Q: A tyrosine lies among hydrophobic strand residues at this site on the target, a BFN domain-containing protein from Parcubacteria group.

The target sequence: MLIEVYVKGVLEITNANMLILKEKNKNRYLAIYTGRYEATYISNALLGIDSERPLTQDLLLDVIMTLDAEIKFVTINEIIDGIYYSELVLEQNGETKKIDARPSDSIAIALKTQSPIYVDKEIFNANCVELEEDNENDSPVKEKLPEAFQDFIGGLSELDDLDKPPEK

The starting minibinder: QEEEFKEMIESMAKFKGMDPEDLLELLKIAGIMFYKKIAKDGKVDEDEEKMLQELEEMIDVLEEMLEEEEKKQ

Here is the predicted structure of the unmutated complex.
């Protein structure tokens, strides 16, 4: 069973680049760590910005198209030790072909070809982030993440205590 | 340091073509994701602590910037 998602955005924070996927019609999200260059490509693709010379992802798409293959969809279908795996699903000469790919690469191709992106339902449900169901007409600047996130920040010293063996 | 985060936020929003409210939502999502990972692992290292602090400061600054924009209208 698959959940259809779209790229909500890309976020760069302190040595981390996160690709944020949103479930269609629900406030559920999946965040995937990626590399800086891959994140920049996806960010530029979302903005409709093309490089002067074809980048690796552009070249990959050109090769696929030159071989008369069609991108059908992309799936994020496995997670092993916190690393997400994906498949780029093609059709060529009436045959379906599945290619193992990093999510950042397969999603970049999906963005450029406007192809659907899916996530395995069990993987999505086990790893998603869900925002509180607040009404959308509230002032967003007054609402914060803020209770769960604030509580967590306040509890960091307790986590340190739990890691330390108790003194006698 | 607030000035530094304001410049970072403005750069992220303009460079990525992102609506500031969407950026705020992404930052909140990243914070929750990070929080859940740390809660599952039961440990916070120095890098993770810095990332959480940075996220909180960016969210606070962005919320202030959005509130200031509303007052100028």
């Amino acid at each position: 069973m698959l959940i259809e998602v779209y790229v909500k955005g890309v976020l760069e924070i302190t040595n981390a680049n996160m690709l944020i996927l949103k479930e269609k019609n629900k406030n559920r999200y999946l965040a995937i760590y990626t590399g800086r260059y891959e994140a920049t490509y996806i960010s530029n693709a979302l903005l409709g910005i093309d490089s002067e010379r074809p980048l690796t992802q552009d070249l990959l798409l050109d090769v696929i198209m030159t071989l008369d293959a069609e991108i059908k969809f992309v799936t994020i279908n496995e997670i092993i030790d916190g690393i997400y795996y994906s498949e780029l699903v093609l059709e060529q000469n009436g045959e379906t072909k599945k290619i193992d790919a990093r999510p950042s690469d397969s999603i970049a191709i999906a963005l450029k070809t406007q192809s659907p992106i899916y996530v395995d339902k069990e993987i999505f449900n086990a790893n998603c982030v869900e925002l509180e169901e607040d009404n959308e007409n509230d002032s967003p600047v007054k609402e914060k993440l803020p209770e769960a996130f604030q509580d967590f920040i306040g509890g960091l010293s307790e986590l340190d205590d739990l890691d330390k063996p108790p003194e006698k | 340091q607030e000035e530094e985060f304001k410049e970072m936020i403005e750069s992220m929003a303009k460079f990525k073509g992102m609506d500031p409210e969407d950026l705020l939502e992404l930052l909140k999502i990243a914070g929750i994701m990070f929080y859940k990972k740390i809660a599952k692992d039961g440990k916070v290292d120095e890098d993770e602590e810095k990332m959480l602090q940075e996220l909180e400061e960016m969210i606070d600054v962005l919320e202030e910037m959005l509130e200031e924009e509303e007052k100028k209208q």

Where do the answers come from?

A: Every structure and binding outcome here is predicted by computer, not measured. Swaps are made in the binder, and the residues they touch are the target's. The template is the best design so far.

Q: In helix 2, lysine 28 to glutamine and glycine 31 to leucine replace residues by Leu145, and alanine 39 to lysine one without steady contacts. In helix 3, glutamate 56 to aspartate replaces a partner of Phe149 and Gln150. Better binder, worse or equivalent?

A: Predicted better, so this becomes the template. Gln28 meets Leu131 and Val141, Leu31 covers Leu145, Phe149 and Ile153, Asp56 pairs with Lys142, and Lys39 stays free. Added hydrophobic burial and the salt bridge may both help.

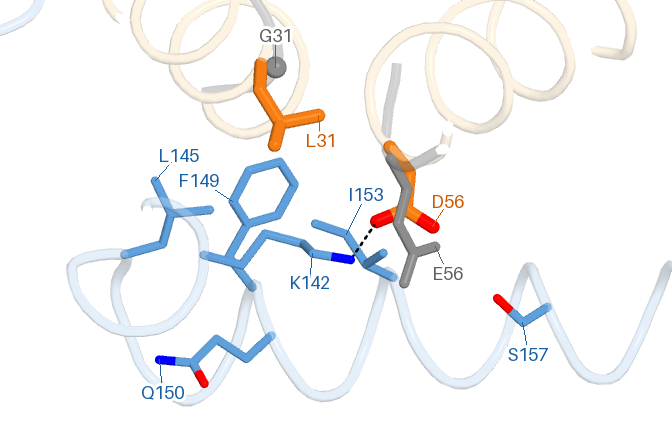
Glutamate 56 to aspartate and glycine 31 to leucine near target Lys142 and Phe149, with old side chains gray, new ones orange and the target blue. Throughout, dashed lines are the polar contacts of just the one model drawn; the text counts only contacts that most of the models share.

Q: Lysine 16 to leucine, in helix 1, removes a salt bridge to Glu12; methionine 51 to glutamine, in helix 3, alters packing on Asn15 and Ala16. Is the complex more or less stable?

A: About equally stable in the prediction; the template stands. Gln51 touches Ile13 and hydrogen-bonds to Thr14's backbone, perhaps offsetting the lost bridge.

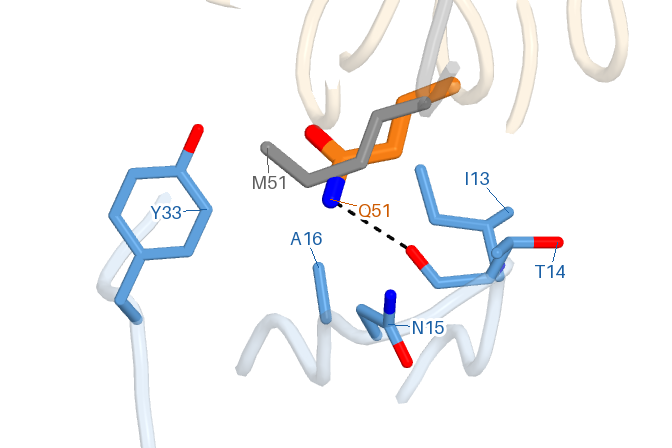
Methionine 51 to glutamine near target Ile13 and Thr14.

Q: Leucine 31 to serine, tyrosine 35 to arginine and leucine 52 to methionine all change partners of Phe149. Glutamate 63 to aspartate shortens a helix 3 contact with Pro140 and Val141. Stickier?

A: No, predicted far less sticky. The binder shifts and none of the four holds a steady contact, suggesting that hydrophobic cover around Phe149 matters.

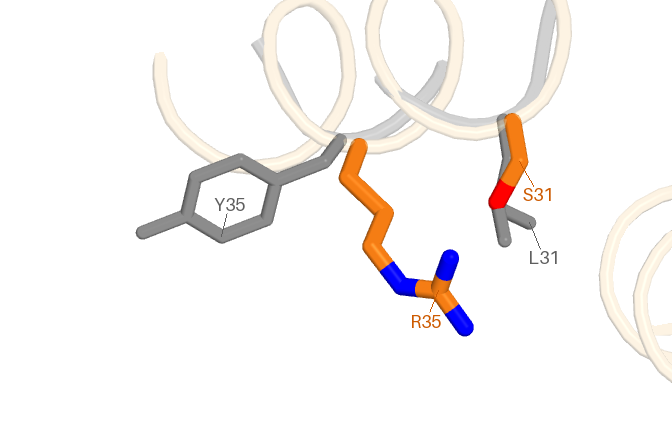
Leucine 31 to serine and tyrosine 35 to arginine, with the old binder overlaid on the new pose.

Q: Estimate the effect of aspartate 56 to glutamate, at the Lys142 bridge, with glutamate 63 to lysine, beside Pro140.

A: They likely impair binding. The pose moves, the bridge goes and Lys63 finds no partner. Losing both contacts together may be the cost.

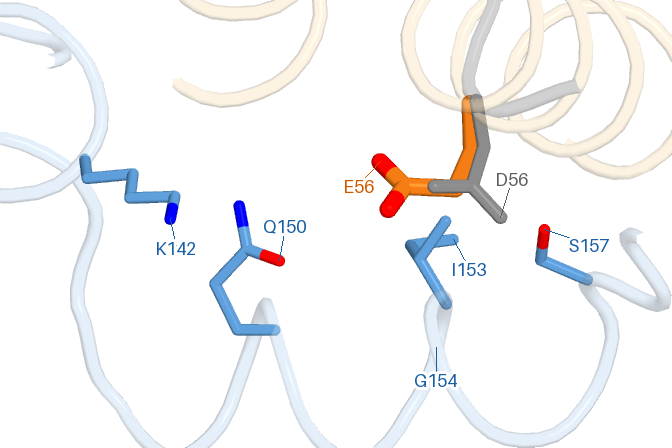
Aspartate 56 to glutamate near target Lys142 and Ile153.

Q: Isoleucine 29 to valine trims a helix 2 residue against Ile20, Tyr29, Val129 and Leu131, while methionine 51 to glutamine returns beside Asn15. Does the binder become less sticky?

A: No, it is predicted stickier, and both swaps enter the template. Val29 keeps the same partners, Gln51 again bonds to Thr14, and binder Asp22 pairs with Lys8. The smaller valine may let the helix sit closer.

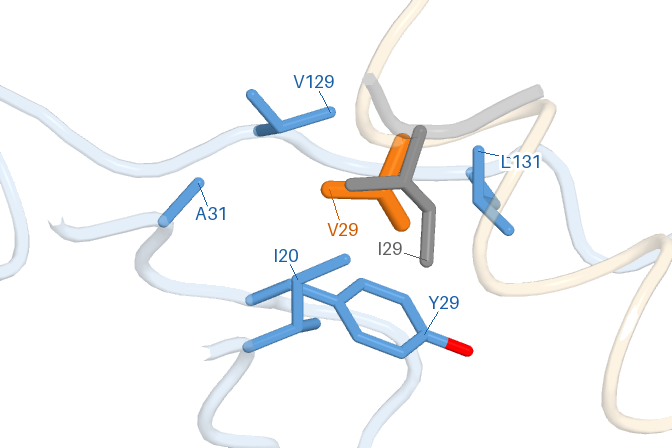
Isoleucine 29 to valine near target Ile20, Tyr29 and Val129.

Q: Glutamate 25 to histidine, in helix 2, replaces a partner of Lys8, Lys22 and Tyr29. Glutamate 54 to leucine, in helix 3, replaces one hydrogen-bonded to Thr14. Do we lose affinity?

A: Yes, predicted affinity falls. His25 only rests on Leu131, and Leu54 grazes Ile13 and Thr14. The lost salt bridges and hydrogen bonds probably explain it.

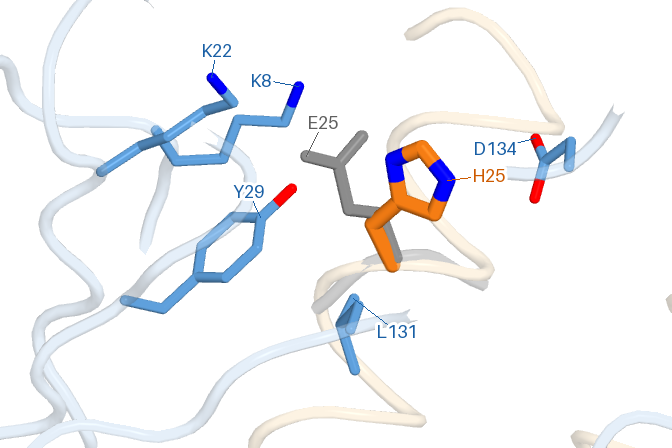
Glutamate 25 to histidine near target Lys8, Lys22 and Tyr29.

Q: Along helix 2, evaluate leucine 26 to threonine (touching Lys8, Gly9 and Ile20), alanine 30 to methionine (Met18), isoleucine 32 to phenylalanine (Val129 and Leu145) and tyrosine 35 to phenylalanine (Phe149).

A: A worse binder, by prediction. Met30, Phe32 and Phe35 gain partners, but Thr26 only brushes Lys8. Lost strand packing or crowding could be responsible.

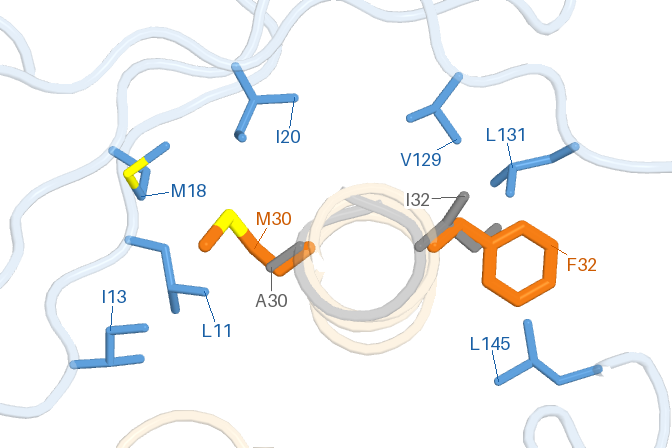
Isoleucine 32 to phenylalanine and alanine 30 to methionine near target Met18, Val129 and Leu145.

Q: With leucine 26 to tryptophan, at that same strand contact, and valine 44 to methionine, in a loop skimming Phe152, how stable is the complex?

A: Far less stable, as modelled. Trp26 misses Ile20, binder Val29 loses it too, and binder Glu25 parts from Lys8. Met44 still skims Phe152. The bulky ring may prop helix 2 off the strands.

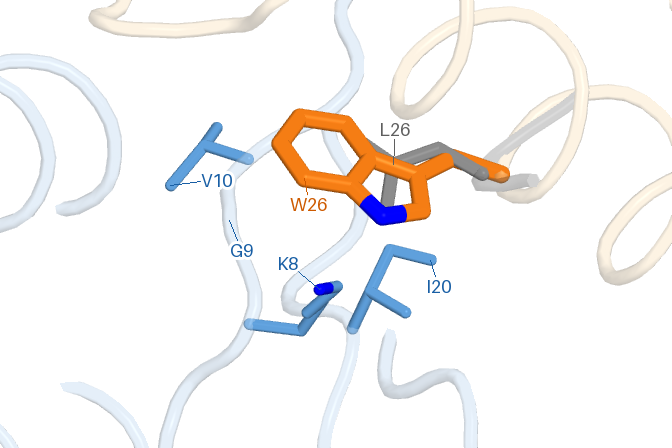
Leucine 26 to tryptophan near target Lys8, Gly9 and Ile20.

Q: Is glutamine 28 to phenylalanine, on Leu131 and Val141, with glutamate 49 to tyrosine, on Leu156, likely to make it stickier?

A: No, likely unchanged, so neither is kept. Phe28 adds Lys144 and Leu145, and Tyr49 reaches Leu159. The contacts don't explain why this brings no gain.

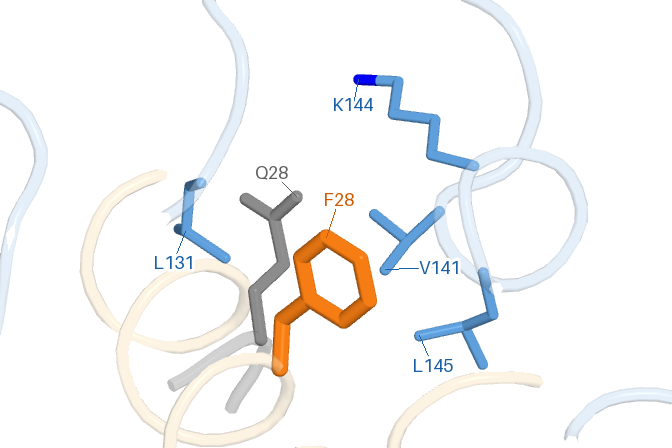
Glutamine 28 to phenylalanine near target Leu131, Val141 and Leu145.

Q: Alanine 13 to methionine, in helix 1, and lysine 40 to arginine, in helix 2, change residues without steady target contacts. Your estimate?

A: The pair likely improves binding and joins the template. Neither gains a contact, though packing around Val141 and Leu145 rearranges. Any benefit is presumably indirect.

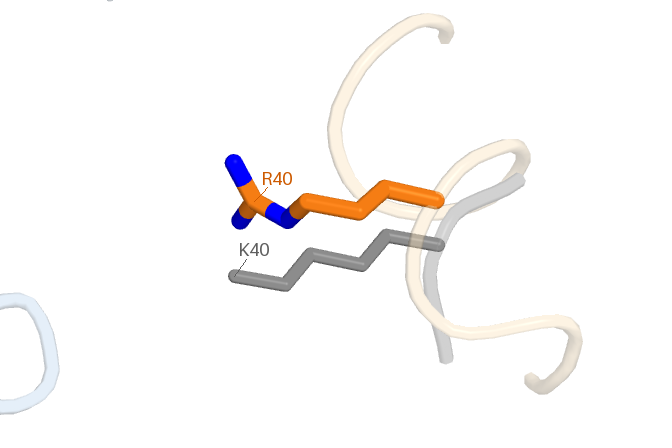
Lysine 40 to arginine, with no target residue close enough to draw.

Q: Take lysine 16 to leucine (grazing Glu12), valine 29 to isoleucine (on Ile20 and Tyr29), valine 44 to tyrosine (on Phe152) and glutamate 49 to glutamine (on Leu156). Less sticky?

A: Yes, less sticky in the prediction. Leu16 remains marginal, Tyr44 adds Leu159 and Gln49 leaves Leu156. Ile29 keeps its partners, but binder Glu25 stops packing on target Tyr29. That fits a preference for valine without isolating it.

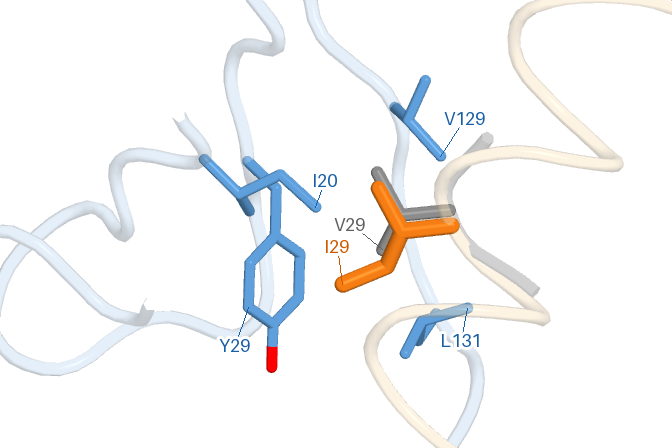
Valine 29 to isoleucine near target Ile20, Tyr29 and Leu131.

Q: Do we lose affinity with glycine 17 to arginine, in a loop near Leu47, and lysine 50 to alanine, at a helix 3 position without steady contact?

A: No, predicted affinity holds, and the template stays. Arg17 rests on Leu47 and Ala50 grazes Thr14, probably too peripheral to matter.

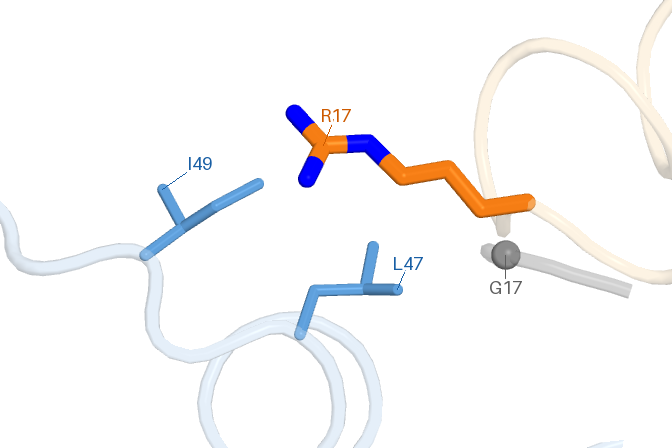
Glycine 17 to arginine near target Leu47 and Ile49.

Q: Evaluate leucine 27 to histidine (on Leu11), phenylalanine 34 to valine (Ile13), tyrosine 35 to arginine (Leu145, Pro146 and Phe149) and glutamine 53 to isoleucine (Leu156 and Ser157).

A: Predicted equivalent, so the template is unchanged. The binder shifts: His27 keeps Leu11, Val34 and Ile53 make little contact, and Arg35 bonds to Glu143's backbone. New contacts may offset lost packing.

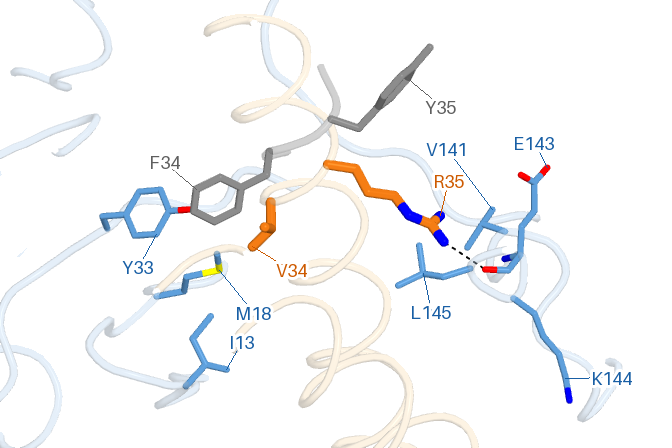
Tyrosine 35 to arginine and phenylalanine 34 to valine near target Glu143 and Ile13.

Q: What about stability with glutamine 53 to isoleucine, on Leu156 and Ser157, and aspartate 56 to glutamate, at the Lys142 bridge?

A: Computed to be about equal, and neither is adopted. Both lose their contacts, so the bridge seems dispensable here.

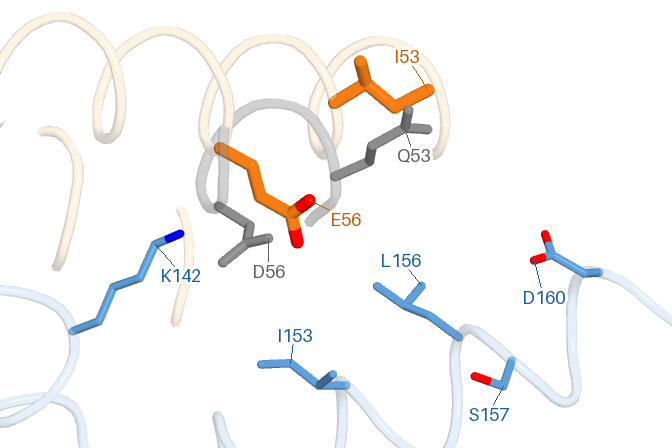
Glutamine 53 to isoleucine and aspartate 56 to glutamate near target Lys142 and Leu156.

Q: Consider phenylalanine 34 to valine (on Ile13), lysine 50 to alanine (no steady partner), glutamate 54 to aspartate (on Ile13 and Thr14) and glutamate 63 to lysine (on Pro140). Stickier?

A: No, likely unchanged. Val34 and Lys63 lose their packing, but Ala50 touches Thr14 and Asp54 still hydrogen-bonds to it, which may suffice.

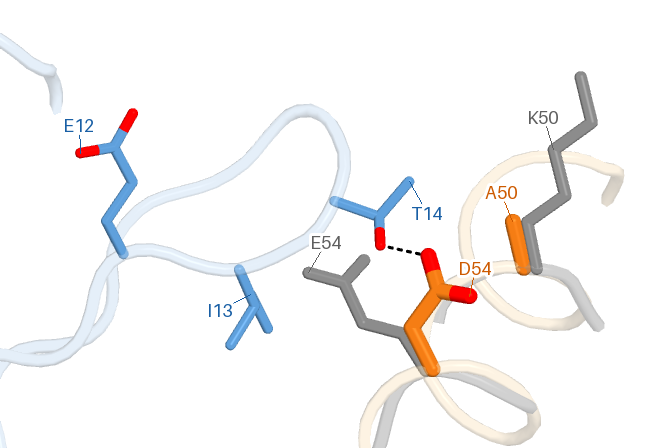
Glutamate 54 to aspartate and lysine 50 to alanine near target Ile13 and Thr14.

Q: Which design is best overall?

A: The variant that adds Met13 and Arg40 to binder Gln28, Val29, Leu31, Lys39, Gln51 and Asp56. It is predicted to bind far better than the start, with a confidently modelled interface.

Its sequence: QEEEFKEMIESMMKFKGMDPEDLLELLQVALIMFYKKIKRDGKVDEDEEKQLQELDEMIDVLEEMLEEEEKKQ

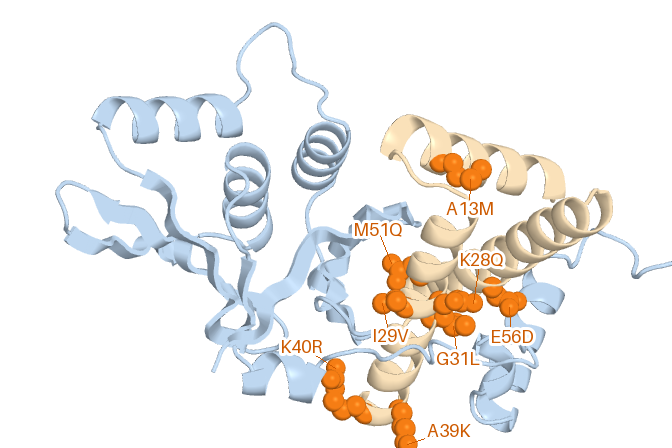
The final complex, target pale blue and binder pale orange, with side chains that differ from the start as orange spheres.

Q: What does this target want?

A: The predictions favor a snug helix 2, with binder Leu26 and Val29 against target Ile20 and binder Glu25 facing target Lys8, Lys22 and Tyr29. They favor binder leucines at 31 and 52 against the helical patch around Leu145 and Phe149, and hydrogen-bonding side chains at 51 and 54 for target Thr14.

Binder positions 34 and 53 seem tolerant. Avoid shrinking or enlarging binder Leu26, stripping the hydrophobic cover from target Phe149, or changing binder Asp56 and Glu63 together, though each warning rests on combined swaps.